The target is an acylphosphatase from rosids.

Target sequence: MATPQASGDSSQPSQAKTVRVVIKGRVQGVFYRNWTIENATQLGLKGWVRNRRDGSVEALFSGSPDSVQEMEQRCRRGPPAAMVTGLQVFPSNEDPGTGFERKPTV

Starting nanobody, numbered sequentially along the chain: EVQLVESGGGLVQPGGSLTLSCAASGFTDRSYIMAWYRQAPGKKRELVAFIYASGRKNYMKSVKGRFTISRDNAKNSVYLQMNSLRAEDTAVYYCAAQSESDGTKYWGQGTLVTVSS

Structure prediction before any mutation:
């Protein structure tokens, strides 16, 4: 996956970056989804977060490349009780919607 | 440097109430998540509740509805109101702070809560 453009020659009206993230570790039952919503909203990101039945947390983040990068860094740390052991980032073209929402477990 | 000092622990009867306080010092302009953890004898330290700088709160299921976390940003203090206490709540309670920007964690020394009939 390519590194986001930090300087964005943003003559383009929108340089929104969208990524899908899969977070592994002790990340369920520790309020990871609530924490994600709080942080994504703080950073002005659109998208969603959900639990997966395999024990991971999955999220979509869309916004400025700098905000997306910051959210990725935060996700490696997580909320106070989380222990993140892995984080995978995938480029995405998914429509992020208009806000940041919690999705049902899959 | 960030320092956290807990107070308010003690002996209380089952069904009783107790308020824990945590005074923080050394905070800069950074935002911190404030949390309470507890460690019962022979058990791992576990999260009890935490509160964001925004005031939004999260509680573990075992304490939800009985405990209330709150903060007073003007006093750099966080509180844990514990109601309907049970023997299982007996533990050393620790205040913690986690920087929202860089994740650095700080811990207090702990205060003992004993719930005994």
């Amino acid at each position: 996956m390519a590194t986001p453009q930090a300087s964005g020659d943003s003559s383009q009206p929108s340089q929104a970056k969208t990524v899908r993230v899969v977070i592994k570790g002790r990340v369920q039952g520790v309020f990871y989804r609530n924490w994600t919503i709080e942080n994504a909203t703080q950073l002005g990101l659109k998208g969603w977060v959900r639990n997966r039945r395999d024990g991971s947390v999955e999220a979509l983040f869309s916004g400025s490349p700098d905000s997306v990068q910051e959210m990725e860094q935060r996700c490696r740390r997580g909320p106070p009780a989380a222990m993140v052991t892995g984080l995978q980032v995938f480029p995405s073209n998914e429509d992020p919607g208009t806000g940041f929402e919690r999705k049902p477990t899959v | 440097e960030v320092q956290l000092v807990e107070s308010g622990g003690g002996l209380v009867q089952p069904g009783g109430s107790l308020t824990l306080s945590c005074a923080a010092s050394g905070f800069t302009d950074r935002s911190y998540i404030m949390a309470w953890y507890r460690q019962a004898p022979g058990k791992k330290r576990e999260l009890v509740a935490f509160i964001y700088a925004s005031g939004r709160k999260n509680y573990m299921k075992s304490v939800k509805g009985r405990f209330t976390i709150s903060r007073d940003n003007a006093k750099n203090s966080v509180y844990l109101q514990m109601n309907s206490l049970r023997a299982e709540d007996t533990a050393v309670y620790y205040c913690a702070a986690q920087s929202e920007s860089d994740g650095t964690k700080y811990w207090g020394q702990g205060t003992l809560v004993t719930v005994s009939s």

All structures and outcomes here are computed rather than measured, so each binding effect is a prediction.

## Mutant 1: position 59

With Y to W at position 59, predicted binding is severely impaired. The binder's Y59, in CDR2, only grazes the target's F31, and with tryptophan the nanobody cannot be placed reliably on the target. So slight a contact does not explain the loss, though the larger ring may disturb its neighbours. The starting design remains the running best.

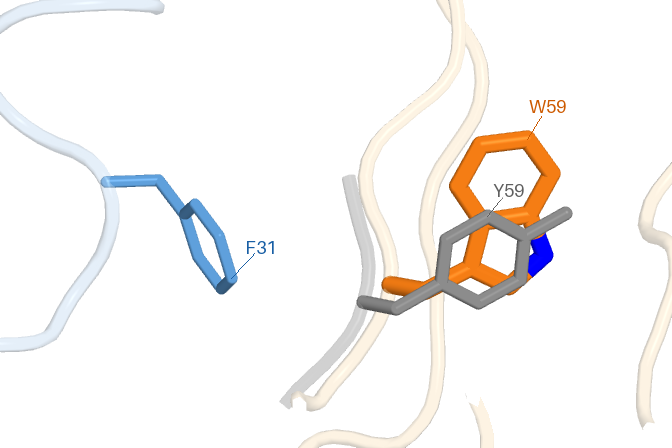
Y to W at position 59 near target F31, with the old side chain gray, the new one orange and target residues blue. These views use one predicted model apiece and draw its polar contacts as dashes; some don't hold up in repeat predictions, and the text doesn't count them.

## Mutant 2: positions 50 and 98

The mutant with F to V at position 50 and Q to H at position 98 is set against the running best, and its predicted binding is far inferior. The binder's F50, in CDR2, rests against target F31 and P80, while Q98, in CDR3, hydrogen-bonds to the backbone of target G78. The mutant has no dependable binding geometry. Valine may be too short to replace the ring, but either edit could be responsible, and both are dropped.

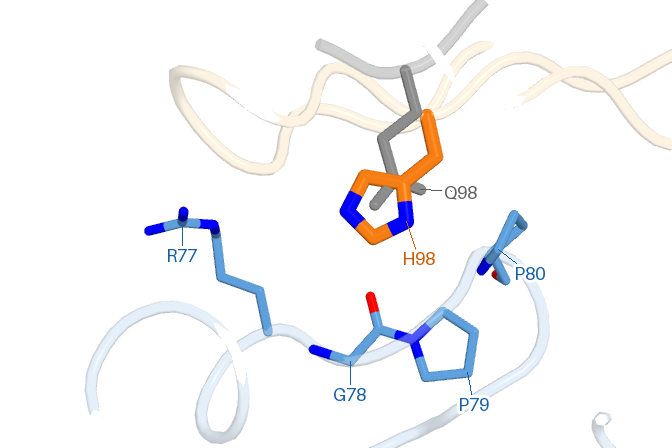
Q to H at position 98, with target R77, G78, P79 and P80.

## Mutant 3: position 105

For K to F at position 105, the prediction is sharply reduced binding. K105, in the binder's CDR3, hydrogen-bonds to the backbone of target P80. A phenyl ring cannot donate such a bond and is broader than lysine, which may be why no convincing complex emerges. Lysine stays.

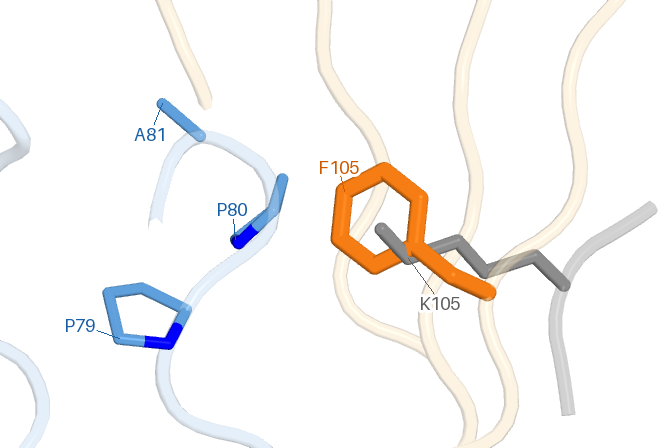
K to F at position 105, with target P79, P80 and A81.

## Mutant 4: position 33

Given I to L at position 33, the binder is predicted to bind the target much more readily. This CDR1 residue lies against target P80 both before and after the edit. Elsewhere, the binder's E100 gains a backbone hydrogen bond to target R74, and its Q98 loses the bond to target G78.

The two side chains are isomers, so shape is the likely cause: leucine branches farther from the backbone and may fit the proline ring better. This mutant becomes the running best.

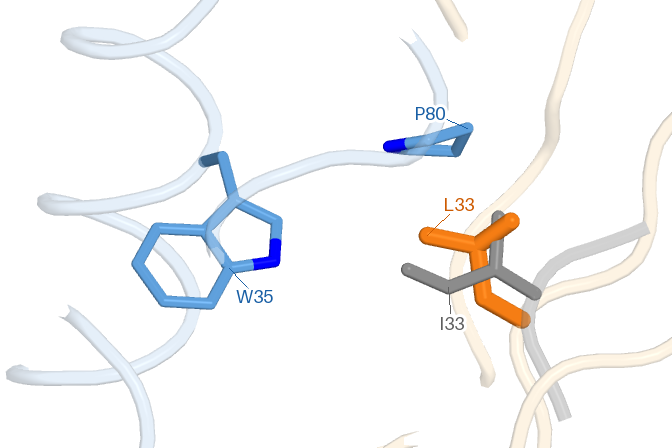
I to L at position 33, with target W35 and P80.

## Mutant 5: position 29

For D to F at position 29, we would expect binding to be stronger than the running best's. Neither side chain at this CDR1 position holds a steady contact with the target, and the differences appear in CDR3. There, Q98 regains its bond to the backbone of target G78 and settles against target P80. The binder's E100 gains a hydrogen bond to target W35 while losing its backbone bond to target R74. The benefit seems indirect, perhaps through loop conformation, and F29 is carried forward.

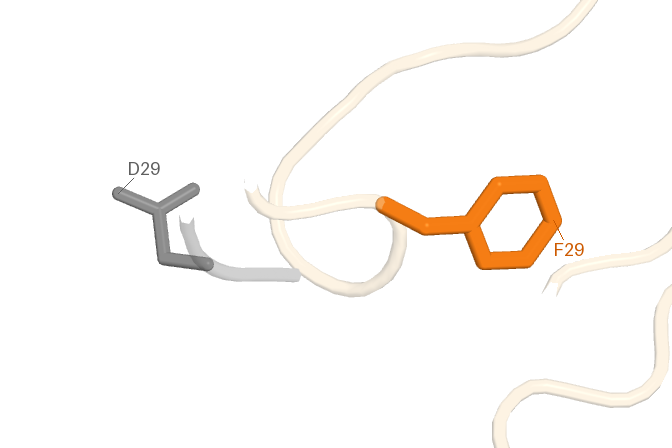
D to F at position 29, with the old binder laid onto the new pose and no target residue close enough to draw.

## Mutant 6: positions 101 and 105

With S to D at position 101 and K to I at position 105, modelled binding is greatly impaired. In the running best, the binder's S101 makes a backbone hydrogen bond to target R77, and its K105 only brushes target P80. Aspartate near an arginine might seem attractive, yet the mutant finds no reliable placement. The effects of the two CDR3 edits cannot be separated, and neither is kept.

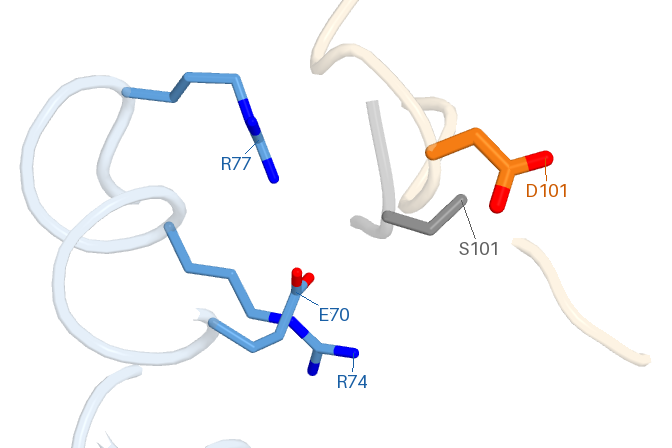
S to D at position 101, with target E70, R74 and R77.

## Mutant 7: position 59

Set against the running best, Y to R at position 59 gives far inferior predicted binding. Arginine, like tyrosine, makes only glancing contact with target F31, so the contacts do not account for the result. A positive charge may be poorly accommodated in this part of CDR2. The edit is discarded.

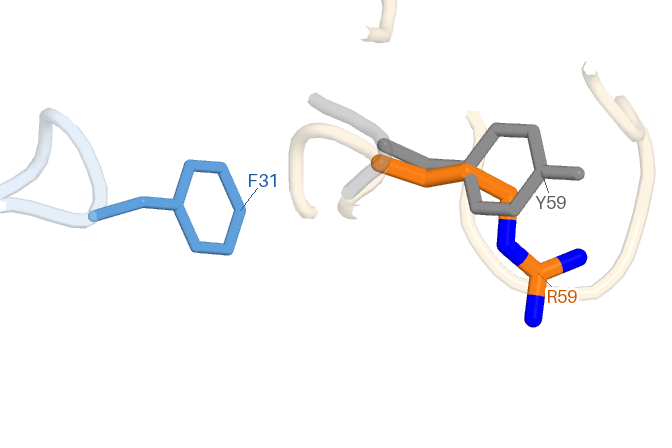
Y to R at position 59, with target F31.

## Mutant 8: positions 52 and 100

For Y to F at position 52 with E to L at position 100, the predicted call is reduced binding. The binder's Y52 lies against target W35 and E38 and hydrogen-bonds to the W35 backbone. Phenylalanine keeps that packing and adds target N34, but it lacks the hydroxyl and the bond disappears.

The binder's E100 leans on target W35, hydrogen-bonds to it and makes a backbone bond to target R77, whereas leucine merely skims these residues and their neighbours. The binder's Q98 also loses its contacts, although its R56 gains one with target N34. Lost hydrogen bonds at either edited position could explain the decline, and the running best stands.

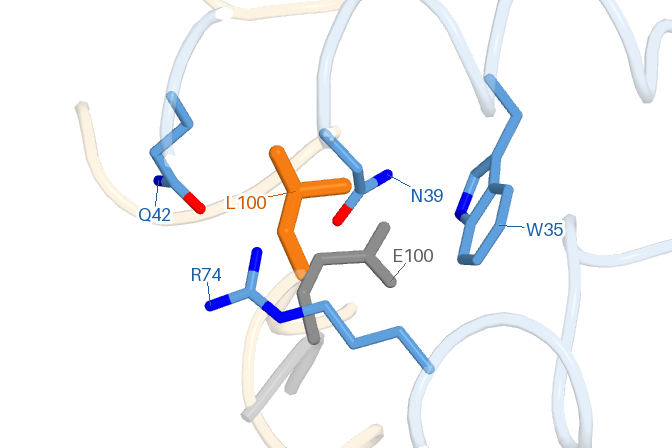
E to L at position 100, with target W35, N39, Q42 and R74.

## Mutant 9: positions 57 and 100

With K to A at position 57 and E to Q at position 100, the binder is expected to bind the target more readily. Position 57, in CDR2, has no lasting target contact in either form. Q100 preserves the hydrogen bond to target W35 and the backbone bond to target R77, while its packing shifts from W35 to target R74. The binder's framework residue L47 now meets target P80 and its R56 lies along target E38, though its Q98 lets go of target G78 and P80.

A neutral amide may suit this site by keeping the hydrogen bond without the cost of partly burying a charge, but neither edit is tested alone. Both enter the running best.

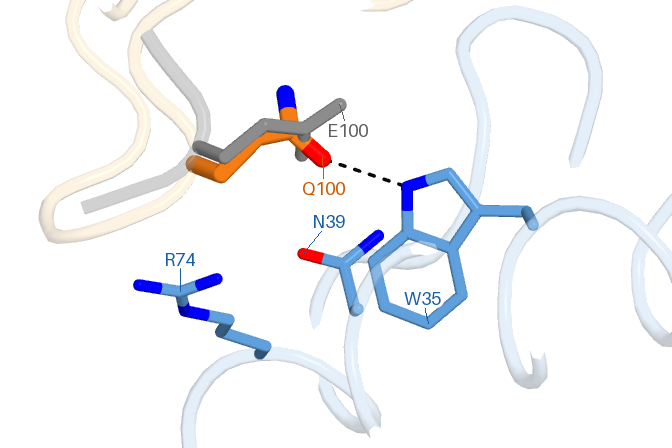
E to Q at position 100, with target W35, N39 and R74.

## Mutant 10: position 33

For L to V at position 33, we would expect much weaker binding than the running best's. Valine still meets target P80, but the surrounding contacts shift. The binder's Y37 and Q98 gain hydrogen bonds to the target backbone, and its L47 moves from target P80 to A81. Its R56 and Q100 lose their packing with target E38 and R74, respectively.

Like isoleucine, valine branches next to the backbone, which supports the inference that leucine's shape matters. L33 is retained.

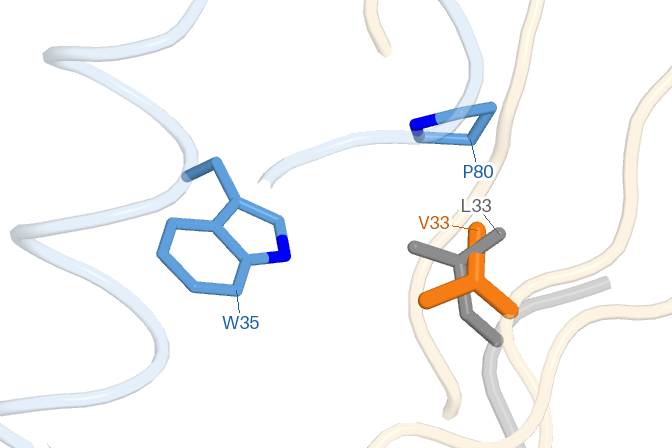
L to V at position 33, with target W35 and P80.

## Mutant 11: positions 33 and 103

With L to P at position 33 and G to A at position 103, computed binding is badly impaired. Beforehand, the binder's L33 sits against target P80, and its G103, in CDR3, lightly touches target R77. Afterwards, the arrangement of the complex is uncertain. Both edits restrict backbone freedom, so either could distort its loop, and neither is carried forward.

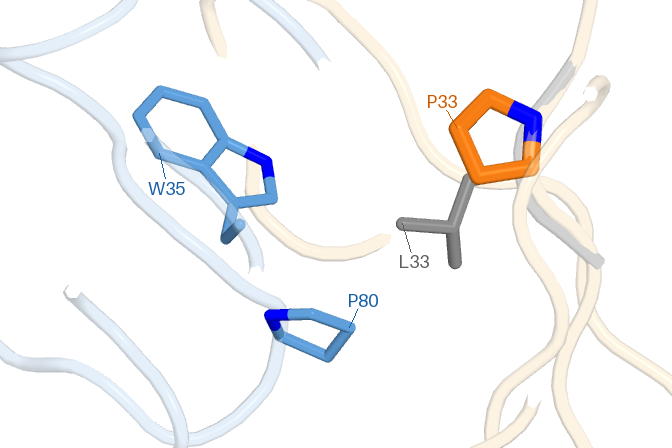
L to P at position 33, with the mutant laid onto the earlier design's pose beside target W35 and P80.

## Mutant 12: position 59

The mutant with Y to L at position 59 is compared with the running best, and its predicted binding is about the same. Leucine keeps the marginal contact with target F31, while the binder's L47 and M60 gain packing with target A81 and F31, respectively. An aromatic ring appears unnecessary here, even though bulky tryptophan and charged arginine fare poorly. The running best keeps Y59.

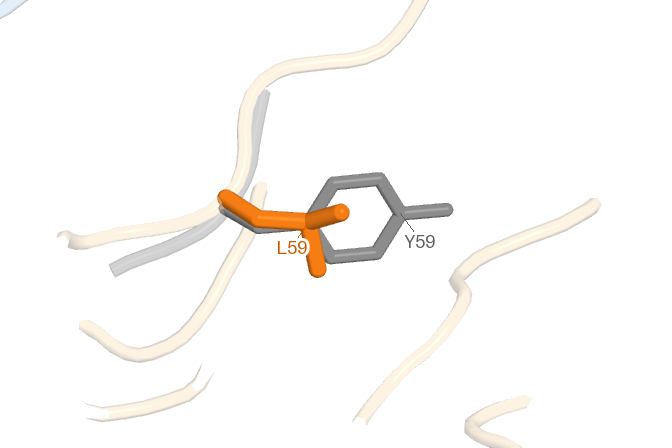
Y to L at position 59, with no target residue close enough to draw.

## Mutant 13: positions 52 and 59

For Y to K at position 52 with Y to L at position 59, the prediction is greatly reduced binding. The binder's Y52 normally engages target W35 and E38, while its Y59 hardly reaches target F31. The mutant yields no trustworthy complex. Because L59 alone is tolerated, lysine is the likely cause, perhaps because a flexible, charged chain cannot replace a flat ring against the target helix. The pair is dropped.

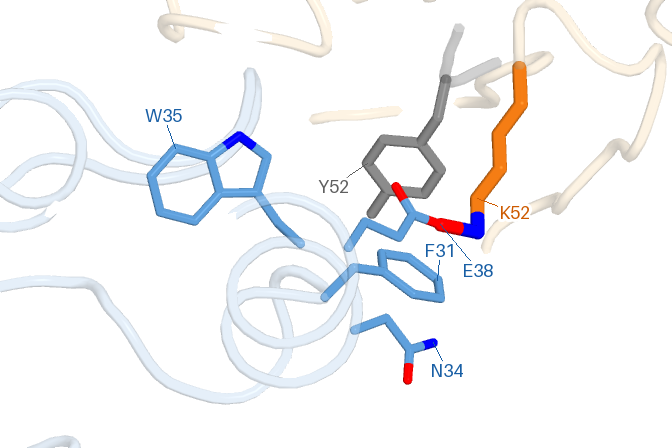
Y to K at position 52, with target F31, N34, W35 and E38.

## Mutant 14: positions 50 and 102

Given F to Y at position 50 and D to S at position 102, the binder is predicted to bind far less readily. The ring at position 50 still contacts target F31 and P80, and position 102, in CDR3, stays at the fringe of target R77. The binder's R56 loses its packing with target E38, which seems too little to explain so large a drop. The running best is unchanged.

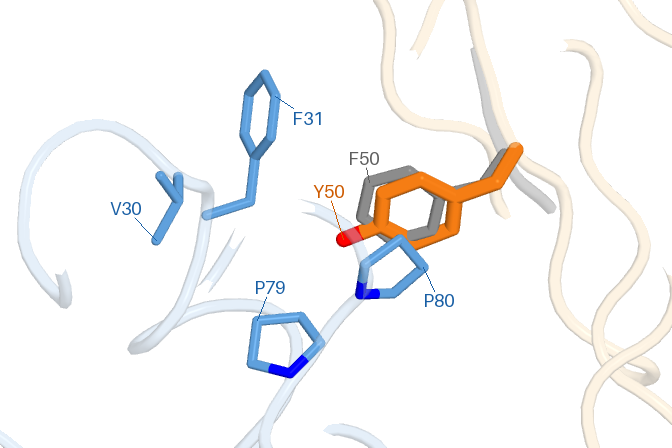
F to Y at position 50, with target V30, F31, P79 and P80.

## Mutant 15: position 102

For D to S at position 102 alone, we would expect binding on par with the running best's. Both side chains make only faint contact with target R77, suggesting that the negative charge contributes little. D102 stays.

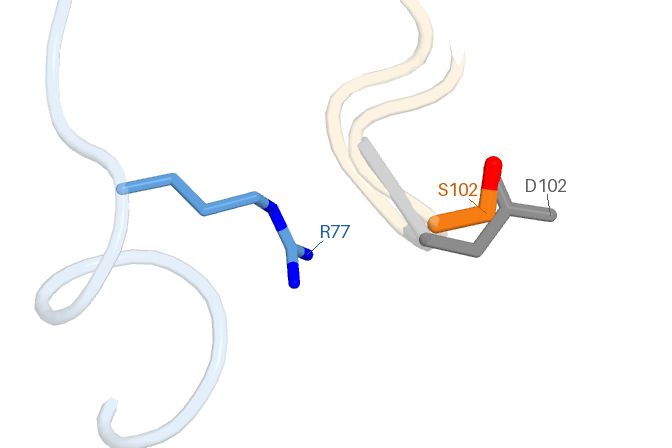
D to S at position 102, with target R77.

## Mutant 16: position 50

With F to Y at position 50 alone, predicted binding is severely impaired. The binder's F50 nestles against target F31 and P80, whereas this mutant has no well-defined placement. The edit is therefore sufficient to account for the decline in mutant 14. The added hydroxyl probably crowds a nonpolar contact or is buried without a partner, and phenylalanine is retained.

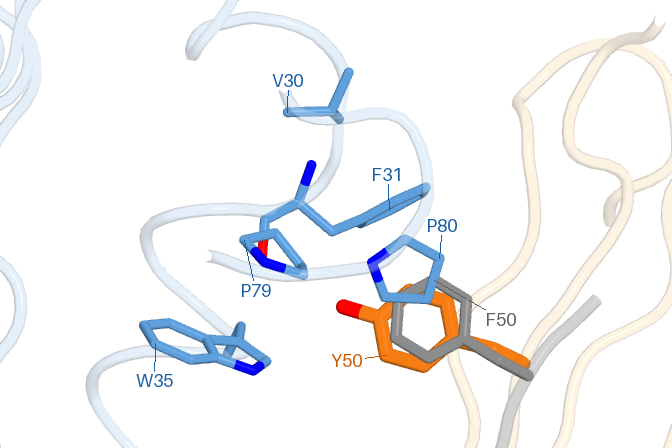
F to Y at position 50, with target V30, F31, W35, P79 and P80.

## What the target wants

The overall best is mutant 9, which is predicted to bind far better than the start. It carries D to F at position 29, I to L at position 33, K to A at position 57 and E to Q at position 100.

Final sequence: EVQLVESGGGLVQPGGSLTLSCAASGFTFRSYLMAWYRQAPGKKRELVAFIYASGRANYMKSVKGRFTISRDNAKNSVYLQMNSLRAEDTAVYYCAAQSQSDGTKYWGQGTLVTVSS

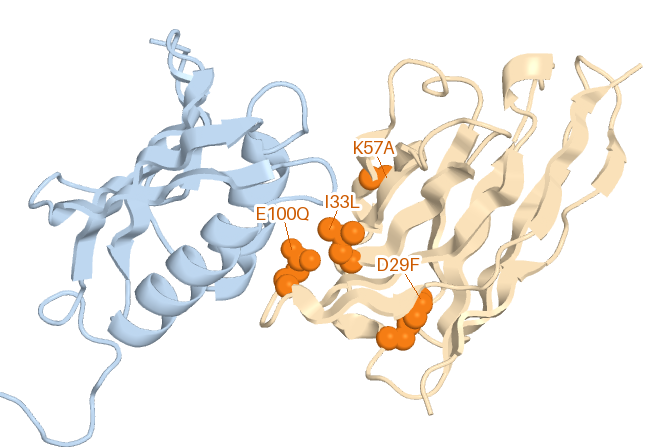
The whole final complex, with the target pale blue, the binder pale orange and side chains that differ from the start as orange spheres.

The final interface is modelled with confidence. Against the target's loops, the predictions favor closely fitted nonpolar side chains: the binder's L33, L47 and F50 gather around target P80, and F50 also meets target F31.

Along the target's helices, they favor side chains that can hydrogen-bond. The binder's Y52 combines ring packing with a bond to the backbone of target W35. Target E38 takes a hydrogen bond from the binder's S54 and a salt bridge from its R56, while the binder's N58 bonds to target N34 and rests against target F31. In CDR3, Q100 engages target W35 and R74, and both Q100 and S101 make backbone bonds to target R77. Away from the interface, the predictions prefer phenylalanine to aspartate at binder position 29.

In the binder, the predictions disfavor isoleucine or valine at 33, tyrosine at 50, tryptophan or arginine at 59, phenylalanine at 105 and, by inference, lysine at 52. They also disfavor stripping the polar groups from 52 and 100 together. Leucine at 59 and serine at 102 are tolerated, but bring no predicted gain.